Interviewer: A tryptophan lies among the strands of this site, near a loop rich in aspartate. The target is a MoaF-like domain-containing protein from Serratia, and the binder is a nanobody, numbered sequentially along its chain.

Target: MQADNSQFIALGKVVQVNVGDIEYKLDFSDNKTMTFTGIGADSQDDTDTVEYTAIKIRPQVYMVYWHEPKSGDNVVHIEDYLRGEVYTNIASKDGGFTHMKGRLKIVGRSEK

Starting nanobody: EVQLLESGGGEVQPGGSLRLSCAASGFTVSDYIMHWYRQAPGKQREWVSTIRDSGTIRYAESVKGRFTISRDNAKNTLYLQMSSLRAEDTAVYYCARKRYFLYAFKVWGQGTLVTVKP

Structure prediction before any mutation:
Amino acid sequence: MQADNSQFIALGKVVQVNVGDIEYKLDFSDNKTMTFTGIGADSQDDTDTVEYTAIKIRPQVYMVYWHEPKSGDNVVHIEDYLRGEVYTNIASKDGGFTHMKGRLKIVGRSEK
Amino acid sequence: EVQLLESGGGEVQPGGSLRLSCAASGFTVSDYIMHWYRQAPGKQREWVSTIRDSGTIRYAESVKGRFTISRDNAKNTLYLQMSSLRAEDTAVYYCARKRYFLYAFKVWGQGTLVTVKP
Repeated sequence: MQADNSQFIALGKVVQVNVGDIEYKLDFSDNKTMTFTGIGADSQDDTDTVEYTAIKIRPQVYMVYWHEPKSGDNVVHIEDYLRGEVYTNIASKDGGFTHMKGRLKIVGRSEK
Repeated sequence: EVQLLESGGGEVQPGGSLRLSCAASGFTVSDYIMHWYRQAPGKQREWVSTIRDSGTIRYAESVKGRFTISRDNAKNTLYLQMSSLRAEDTAVYYCARKRYFLYAFKVWGQGTLVTVKP
């Protein structure tokens, strides 16, 4: 399946996500790839660029998912821009499954 | 079953040295990103040092040149060699494990107290 992310509410934007003690910026610089980067001195090297798919569920609510080649994990977000909420679901290659709820917000425009 | 157990803390004079250990069980230390953090009384937890699964090492500026992170794969143990200790290094020191991925949940040890006498 080749989704068209051109209508994604956060295309061209940087989104900050806070889930538990995890903070990341998601830079949706184009309609094919997103670059995530950890926030904080301990996380500056935690960065990669992944191919993502964003599916509109309803106004301001998207299912956004990607595969992480370095970890082997599959990540699915429900990103609710109306309420500023994110639900993250992570299926690990070893069979682990992690799910958490957190906050998200658009914090700027992509600088690419 | 994943556990981290710090040891080696204690009291030391300024300028002295200590080596902290973090014994790991339930996983192989060299397969993960491993960190040291510290928390002084009344302060937020502060990152100290990282060794990545690749072997790449980073230090906080406040400890660079004085602290050395290492690991012993045969003992499945992470170390922090501290030297030239100062009063501001007084803290509870924690090791932490991080998987290499976006939403890596950190696993923490219980901490070991280091006191540098004024």

How do they meet?

Designer: The binder's CDR3 lies across the strands around that tryptophan, Trp66, while its CDR2 and framework meet the acidic loop. All structures and binding outcomes here are computational estimates, not measurements.

Interviewer: What does I33D do in CDR1?

Designer: It is expected to hurt. Ile33 has no stable target contact, and the variant cannot be placed reliably, so repulsion from the acidic loop is only a guess.

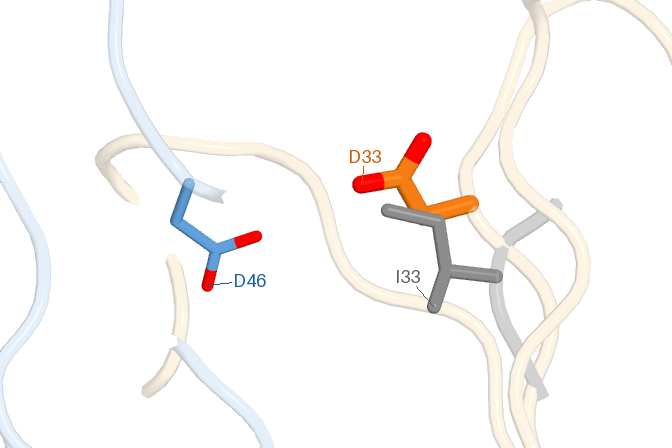
I33D near target Asp46, with the old side chain gray, the new one orange and target residues blue. These views use one predicted model apiece and draw its polar contacts as dashes; some don't hold up in repeat predictions, and the text doesn't count them.

Interviewer: And Y100F, in CDR3?

Designer: Predicted binding is about the same. Phenylalanine loses the hydrogen bond to target Lys70 but rests against Lys70 and Asp46, suggesting the hydroxyl is dispensable.

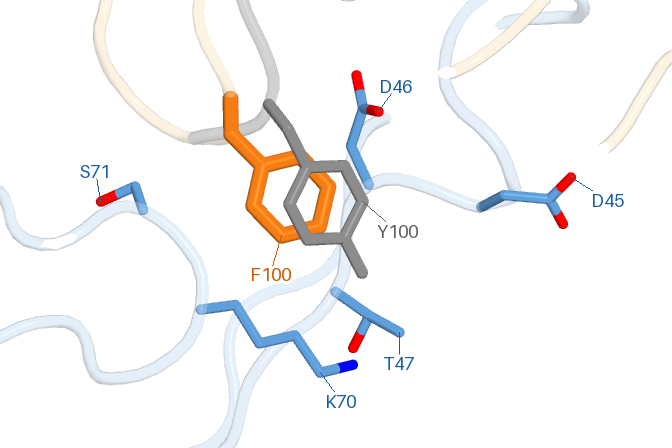
Y100F beside target Asp46 and Lys70.

Interviewer: What about K106V, later in that loop?

Designer: The predicted effect is negative. Valine cannot replace lysine's salt bridge to target Asp42, a plausible cause, though the variant's placement is uncertain.

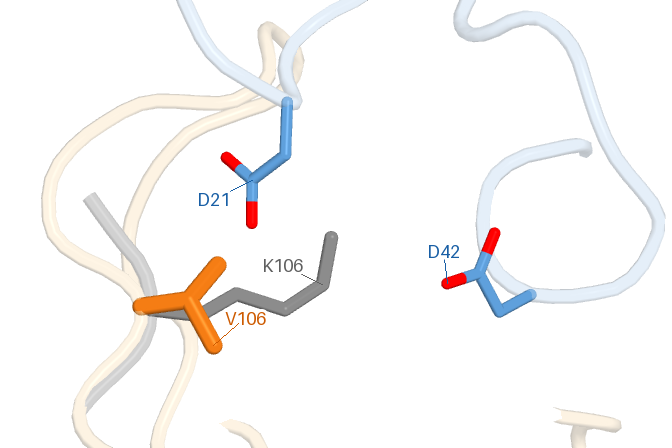
K106V overlaid on the earlier design's pose, with target Asp21 and Asp42.

Interviewer: How does L102H fare in CDR3?

Designer: It comes out level in the prediction. Leucine contacts target Tyr24, Leu26, Phe36 and Trp66. Histidine instead touches Ile90 and hydrogen-bonds through its backbone to Tyr24, perhaps an even trade.

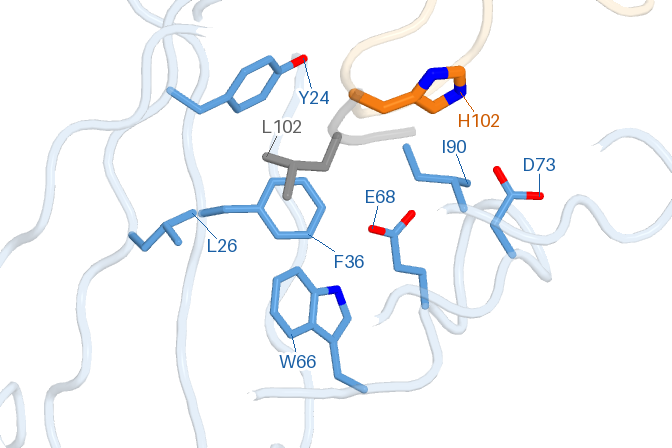
L102H among target Tyr24, Phe36, Trp66 and Ile90.

Interviewer: And T56K/L102I?

Designer: This variant is predicted to bind better and becomes the current lead. In CDR2, where threonine had no steady partner, Lys56 forms a salt bridge with target Asp45. Ile102 keeps the aromatic contacts and exchanges target Leu26 for Glu68. Neither mutation can be credited alone.

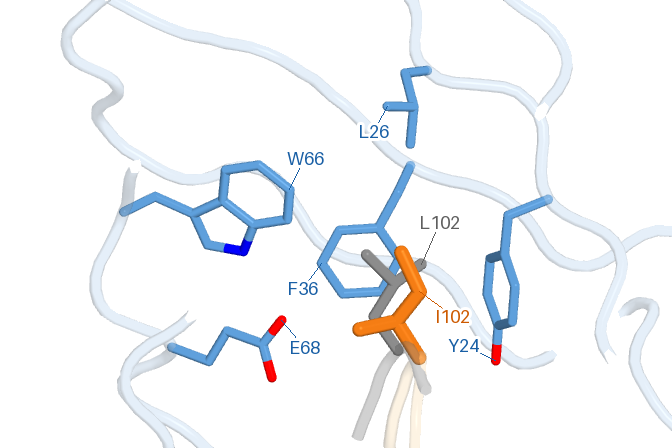
L102I with target Tyr24, Leu26, Phe36, Trp66 and Glu68.

Interviewer: What happens with R58V/Y103H?

Designer: The pair is predicted to impair binding. Arg58 in CDR2 hydrogen-bonds to target Gln44 and the Ala41 backbone. Tyr103 in CDR3 sits among target Val19, Ile22 and Ile90 and hydrogen-bonds to His77. The variant has no dependable model, so the blame cannot be divided.

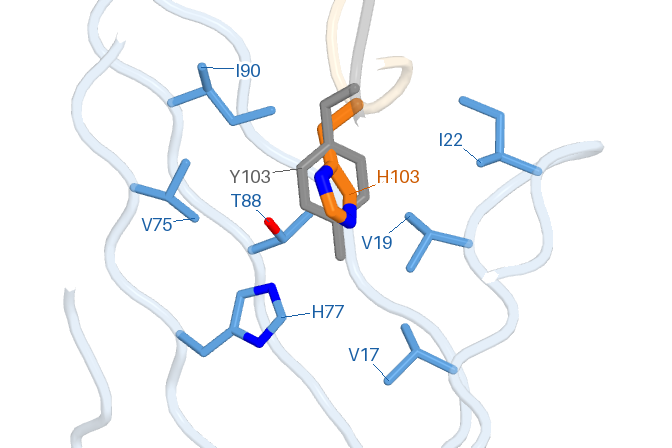
Y103H near target Val19, Ile22, His77 and Ile90.

Interviewer: And Y103G/K106V?

Designer: It comes out behind in the prediction. Glycine gives up the ring's packing and hydrogen bond, merely grazing target Ile90. Valine loses the bridge to target Asp42 and only brushes Ile22. Either loss could matter.

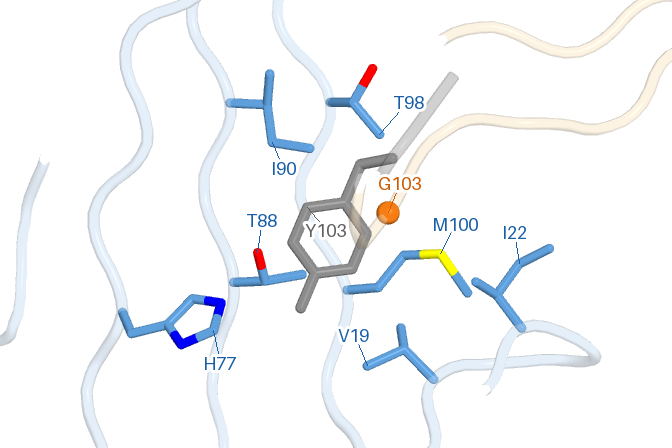
Y103G with target Ile22, His77 and Ile90.

Interviewer: What does F101S do in CDR3?

Designer: It is expected to help, and is carried forward. Phenylalanine lies against target Ser71 and Asp73, whereas serine hydrogen-bonds to Glu68 and Asp73. A small hydroxyl probably suits those carboxylates better than a nonpolar ring. Binder Lys98 also regains a hydrogen bond to target Tyr24.

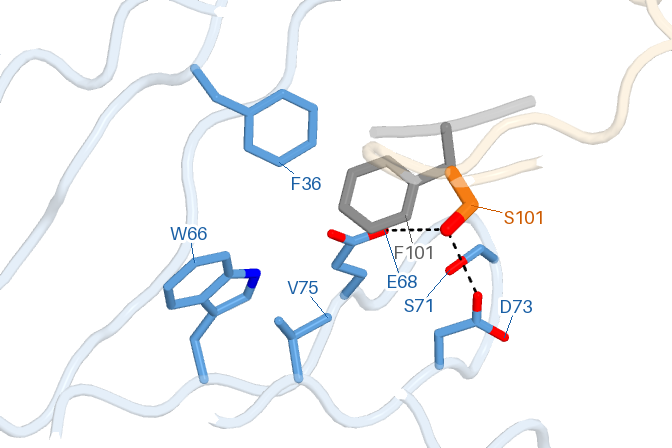
F101S beside target Glu68, Ser71 and Asp73.

Interviewer: How about Y103I?

Designer: That variant is predicted to bind worse. Isoleucine retains several hydrophobic contacts, including target Val19, Ile22 and Ile90, but loses Val75, Met100 and the His77 hydrogen bond. Hydrophobicity alone seems insufficient.

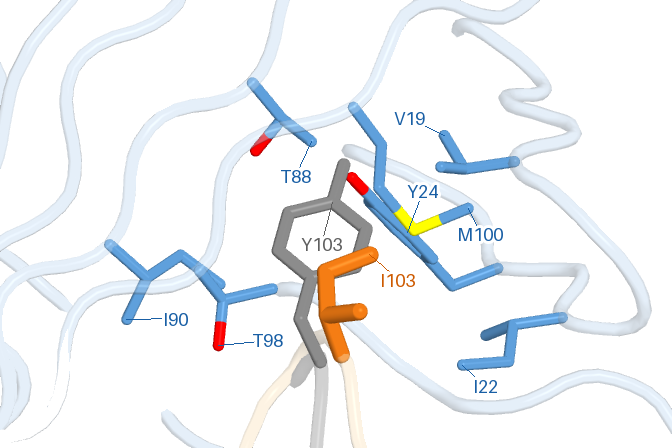
Y103I among target Val19, Ile22, Tyr24 and Ile90.

Interviewer: And T50D/Y103F?

Designer: The predicted effect is strongly negative. Phenylalanine still meets target Val19 and Ile22 but lacks the hydroxyl for His77. Binder position 50, in CDR2, only skims target Asp42 before and after, yet aspartate brings a like charge near it. Both mutations may contribute.

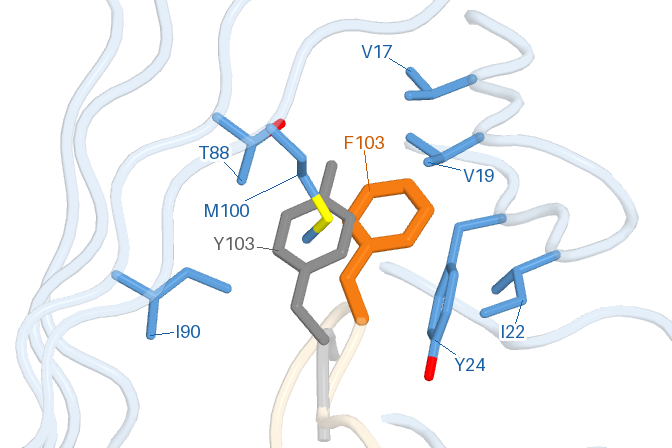
Y103F with target Val17, Val19, Ile22 and Met100.

Interviewer: What about F105R, in CDR3?

Designer: It is predicted to improve binding and joins the current lead. Phenylalanine's packing against target Thr98 and Met100 disappears, and arginine scarcely reaches Asp21 and Ile22. Positive charge may suit this acidic target, but the contacts do not clearly explain the gain.

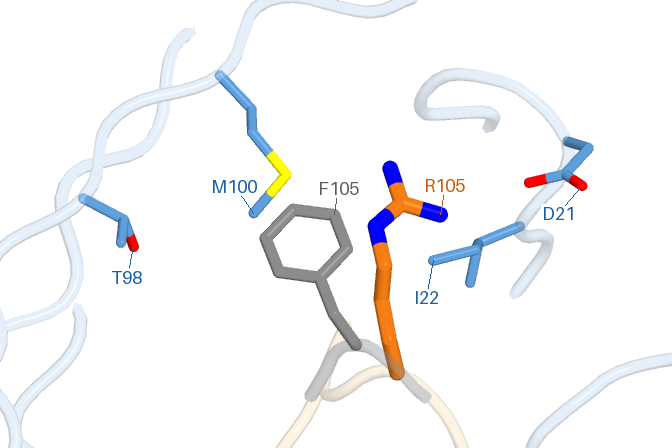
F105R near target Asp21, Ile22, Thr98 and Met100.

Interviewer: And Y100W?

Designer: It comes out ahead in the prediction and is kept. In the lead it replaces, tyrosine contacts only target Lys70. Tryptophan spans Phe36, Asp46, Thr47, Asp48 and Lys70, so its broader ring probably fills the space better. Binder Arg52 also recovers a salt bridge to target Asp46.

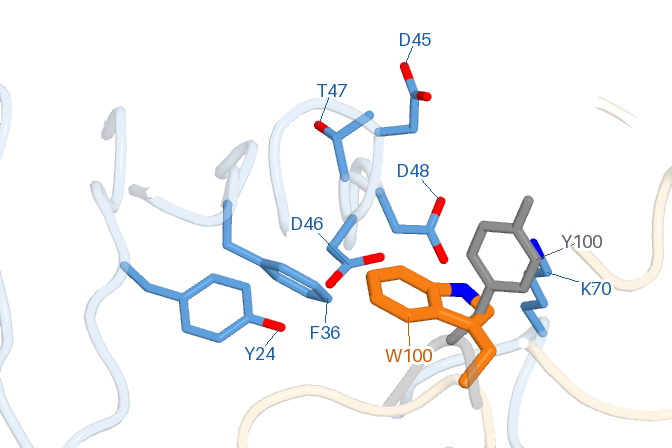
Y100W with target Phe36, Asp46, Thr47, Asp48 and Lys70.

Interviewer: What does K98R do in CDR3?

Designer: It is expected to hurt. Arginine preserves the salt bridge to target Asp46 and adds a hydrogen bond to the Asp42 backbone. However, binder Arg58 and Ser101 lose hydrogen bonds to target Ala41 and Glu68, respectively, so the bulkier group may unsettle the interface.

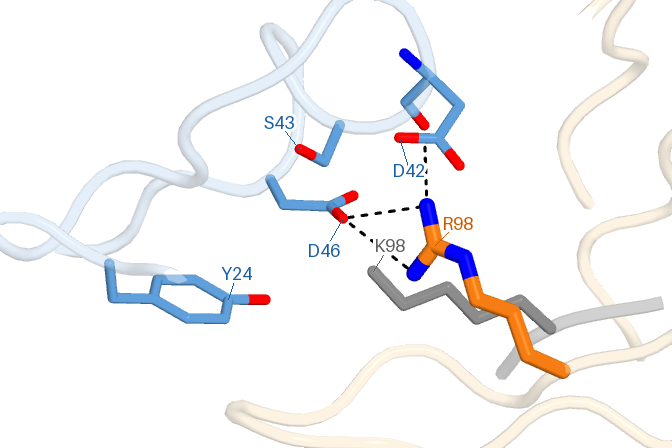
K98R beside target Asp42 and Asp46.

Interviewer: And I102V?

Designer: This mutation is predicted to impair binding. Valine keeps target Tyr24, Phe36 and Glu68 but loses Trp66 and Val75, apparently because it is a carbon smaller.

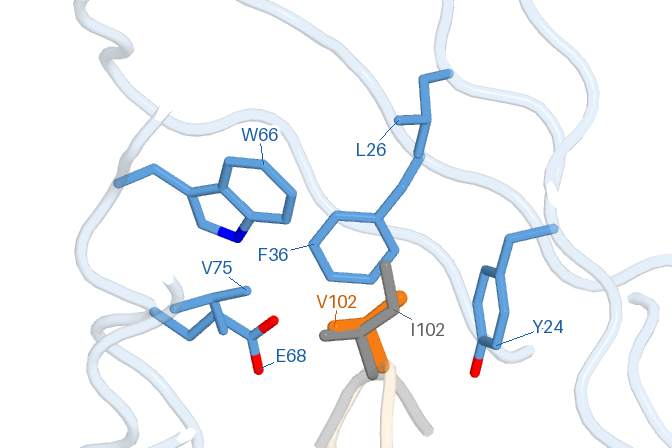
I102V among target Tyr24, Phe36, Trp66 and Val75.

Interviewer: How does W100L/I102V compare?

Designer: It comes out behind the current lead in the prediction. Leu100 retains only target Asp46 and Lys70, and Val102 again misses Trp66 and Val75. The valine could account for the result by itself.

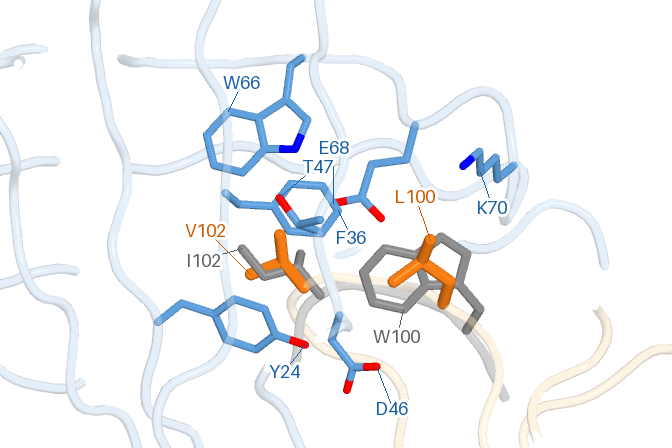
W100L/I102V with target Phe36, Asp46, Trp66 and Lys70.

Interviewer: And W100L alone?

Designer: Predicted binding is essentially unchanged, and Trp100 stays. Leucine makes only glancing contact with target Glu68, Lys70 and Ser71, so packing area cannot be the whole story here. A restored hydrogen bond from binder Lys98 to target Tyr24 may compensate.

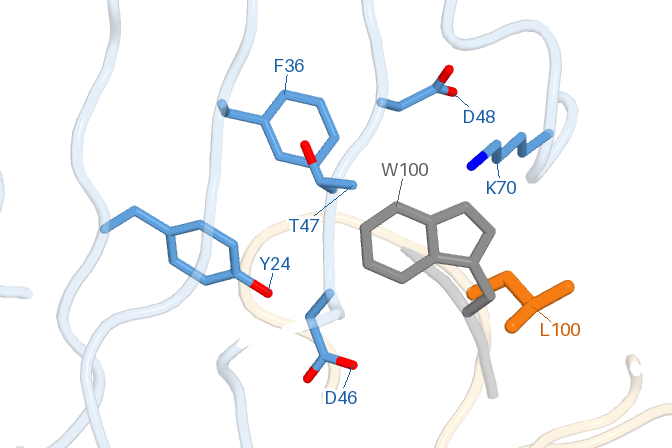
W100L near target Phe36, Asp46 and Lys70.

Interviewer: What about K98R/I102V?

Designer: This variant is predicted to bind far worse. Arg98 still bridges to target Asp46, but Val102 loses Trp66, Val75 and its backbone hydrogen bond to Glu68. Binder Arg52 and Arg58 also lose hydrogen bonds to the acidic loop. The separate penalties appear to compound.

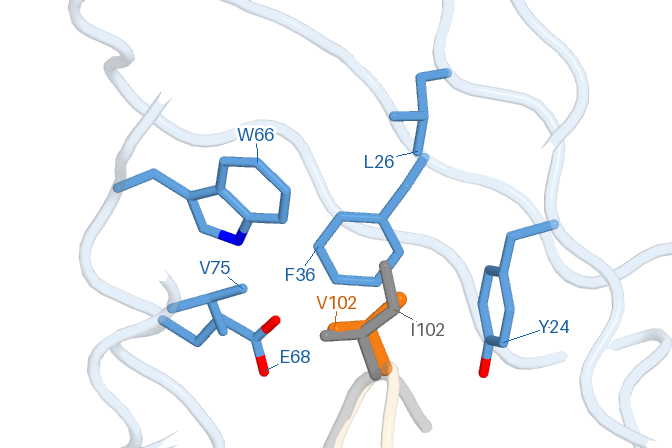
I102V with target Trp66, Glu68 and Val75.

Interviewer: And W100T?

Designer: The predicted effect is negative. Of tryptophan's partners, threonine keeps only target Lys70, and binder Arg52 loses its bridge to target Asp46. Since leucine is tolerated, threonine may be too small or too polar.

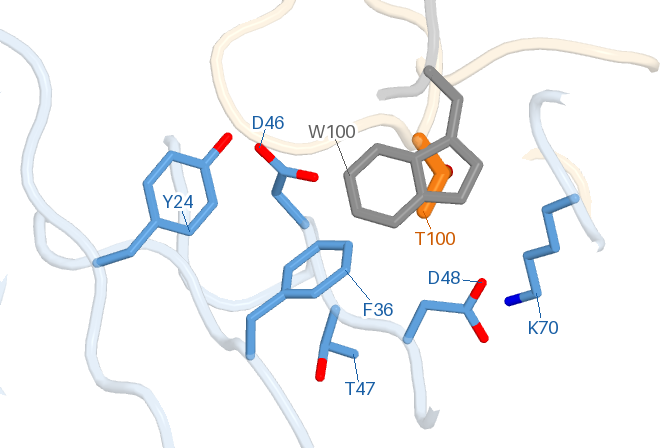
W100T beside target Phe36, Asp46 and Lys70.

Interviewer: Which design ranks highest overall?

Designer: The one carrying T56K/Y100W/F101S/L102I/F105R. It is predicted to bind far better than the start, with a confidently modelled interface.

Final nanobody: EVQLLESGGGEVQPGGSLRLSCAASGFTVSDYIMHWYRQAPGKQREWVSTIRDSGKIRYAESVKGRFTISRDNAKNTLYLQMSSLRAEDTAVYYCARKRWSIYARKVWGQGTLVTVKP

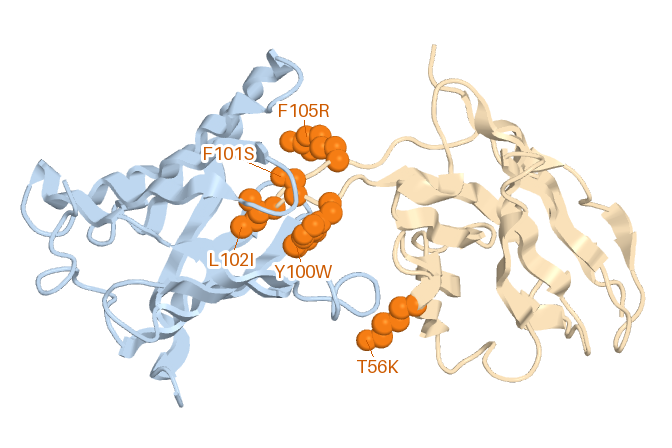
The final complex, with the target pale blue, the binder pale orange and side chains that differ from the start as orange spheres.

Interviewer: So what does this target want from a binder?

Designer: Over the strands, the predictions favor Tyr103, which combines hydrophobic packing with a hydrogen bond to target His77, and Ile102, which reaches target Trp66. Beside them, they favor a small hydrogen-bonding side chain at binder position 101, tryptophan or leucine at 100, and arginine over phenylalanine at 105.

Around the acidic loop, they favor positive charge. Binder Arg52, Lys56, Lys98 and Lys106 pair with its aspartates, supported by hydrogen bonds from Arg58 and packing from framework Tyr37 and Trp47. Outside that loop, binder Arg99 pairs with target Asp73.

The predictions argue against replacing Tyr103, putting valine at 102 or 106, threonine at 100 or arginine at 98, and adding aspartate at 33 or possibly 50, near a loop that is already negative.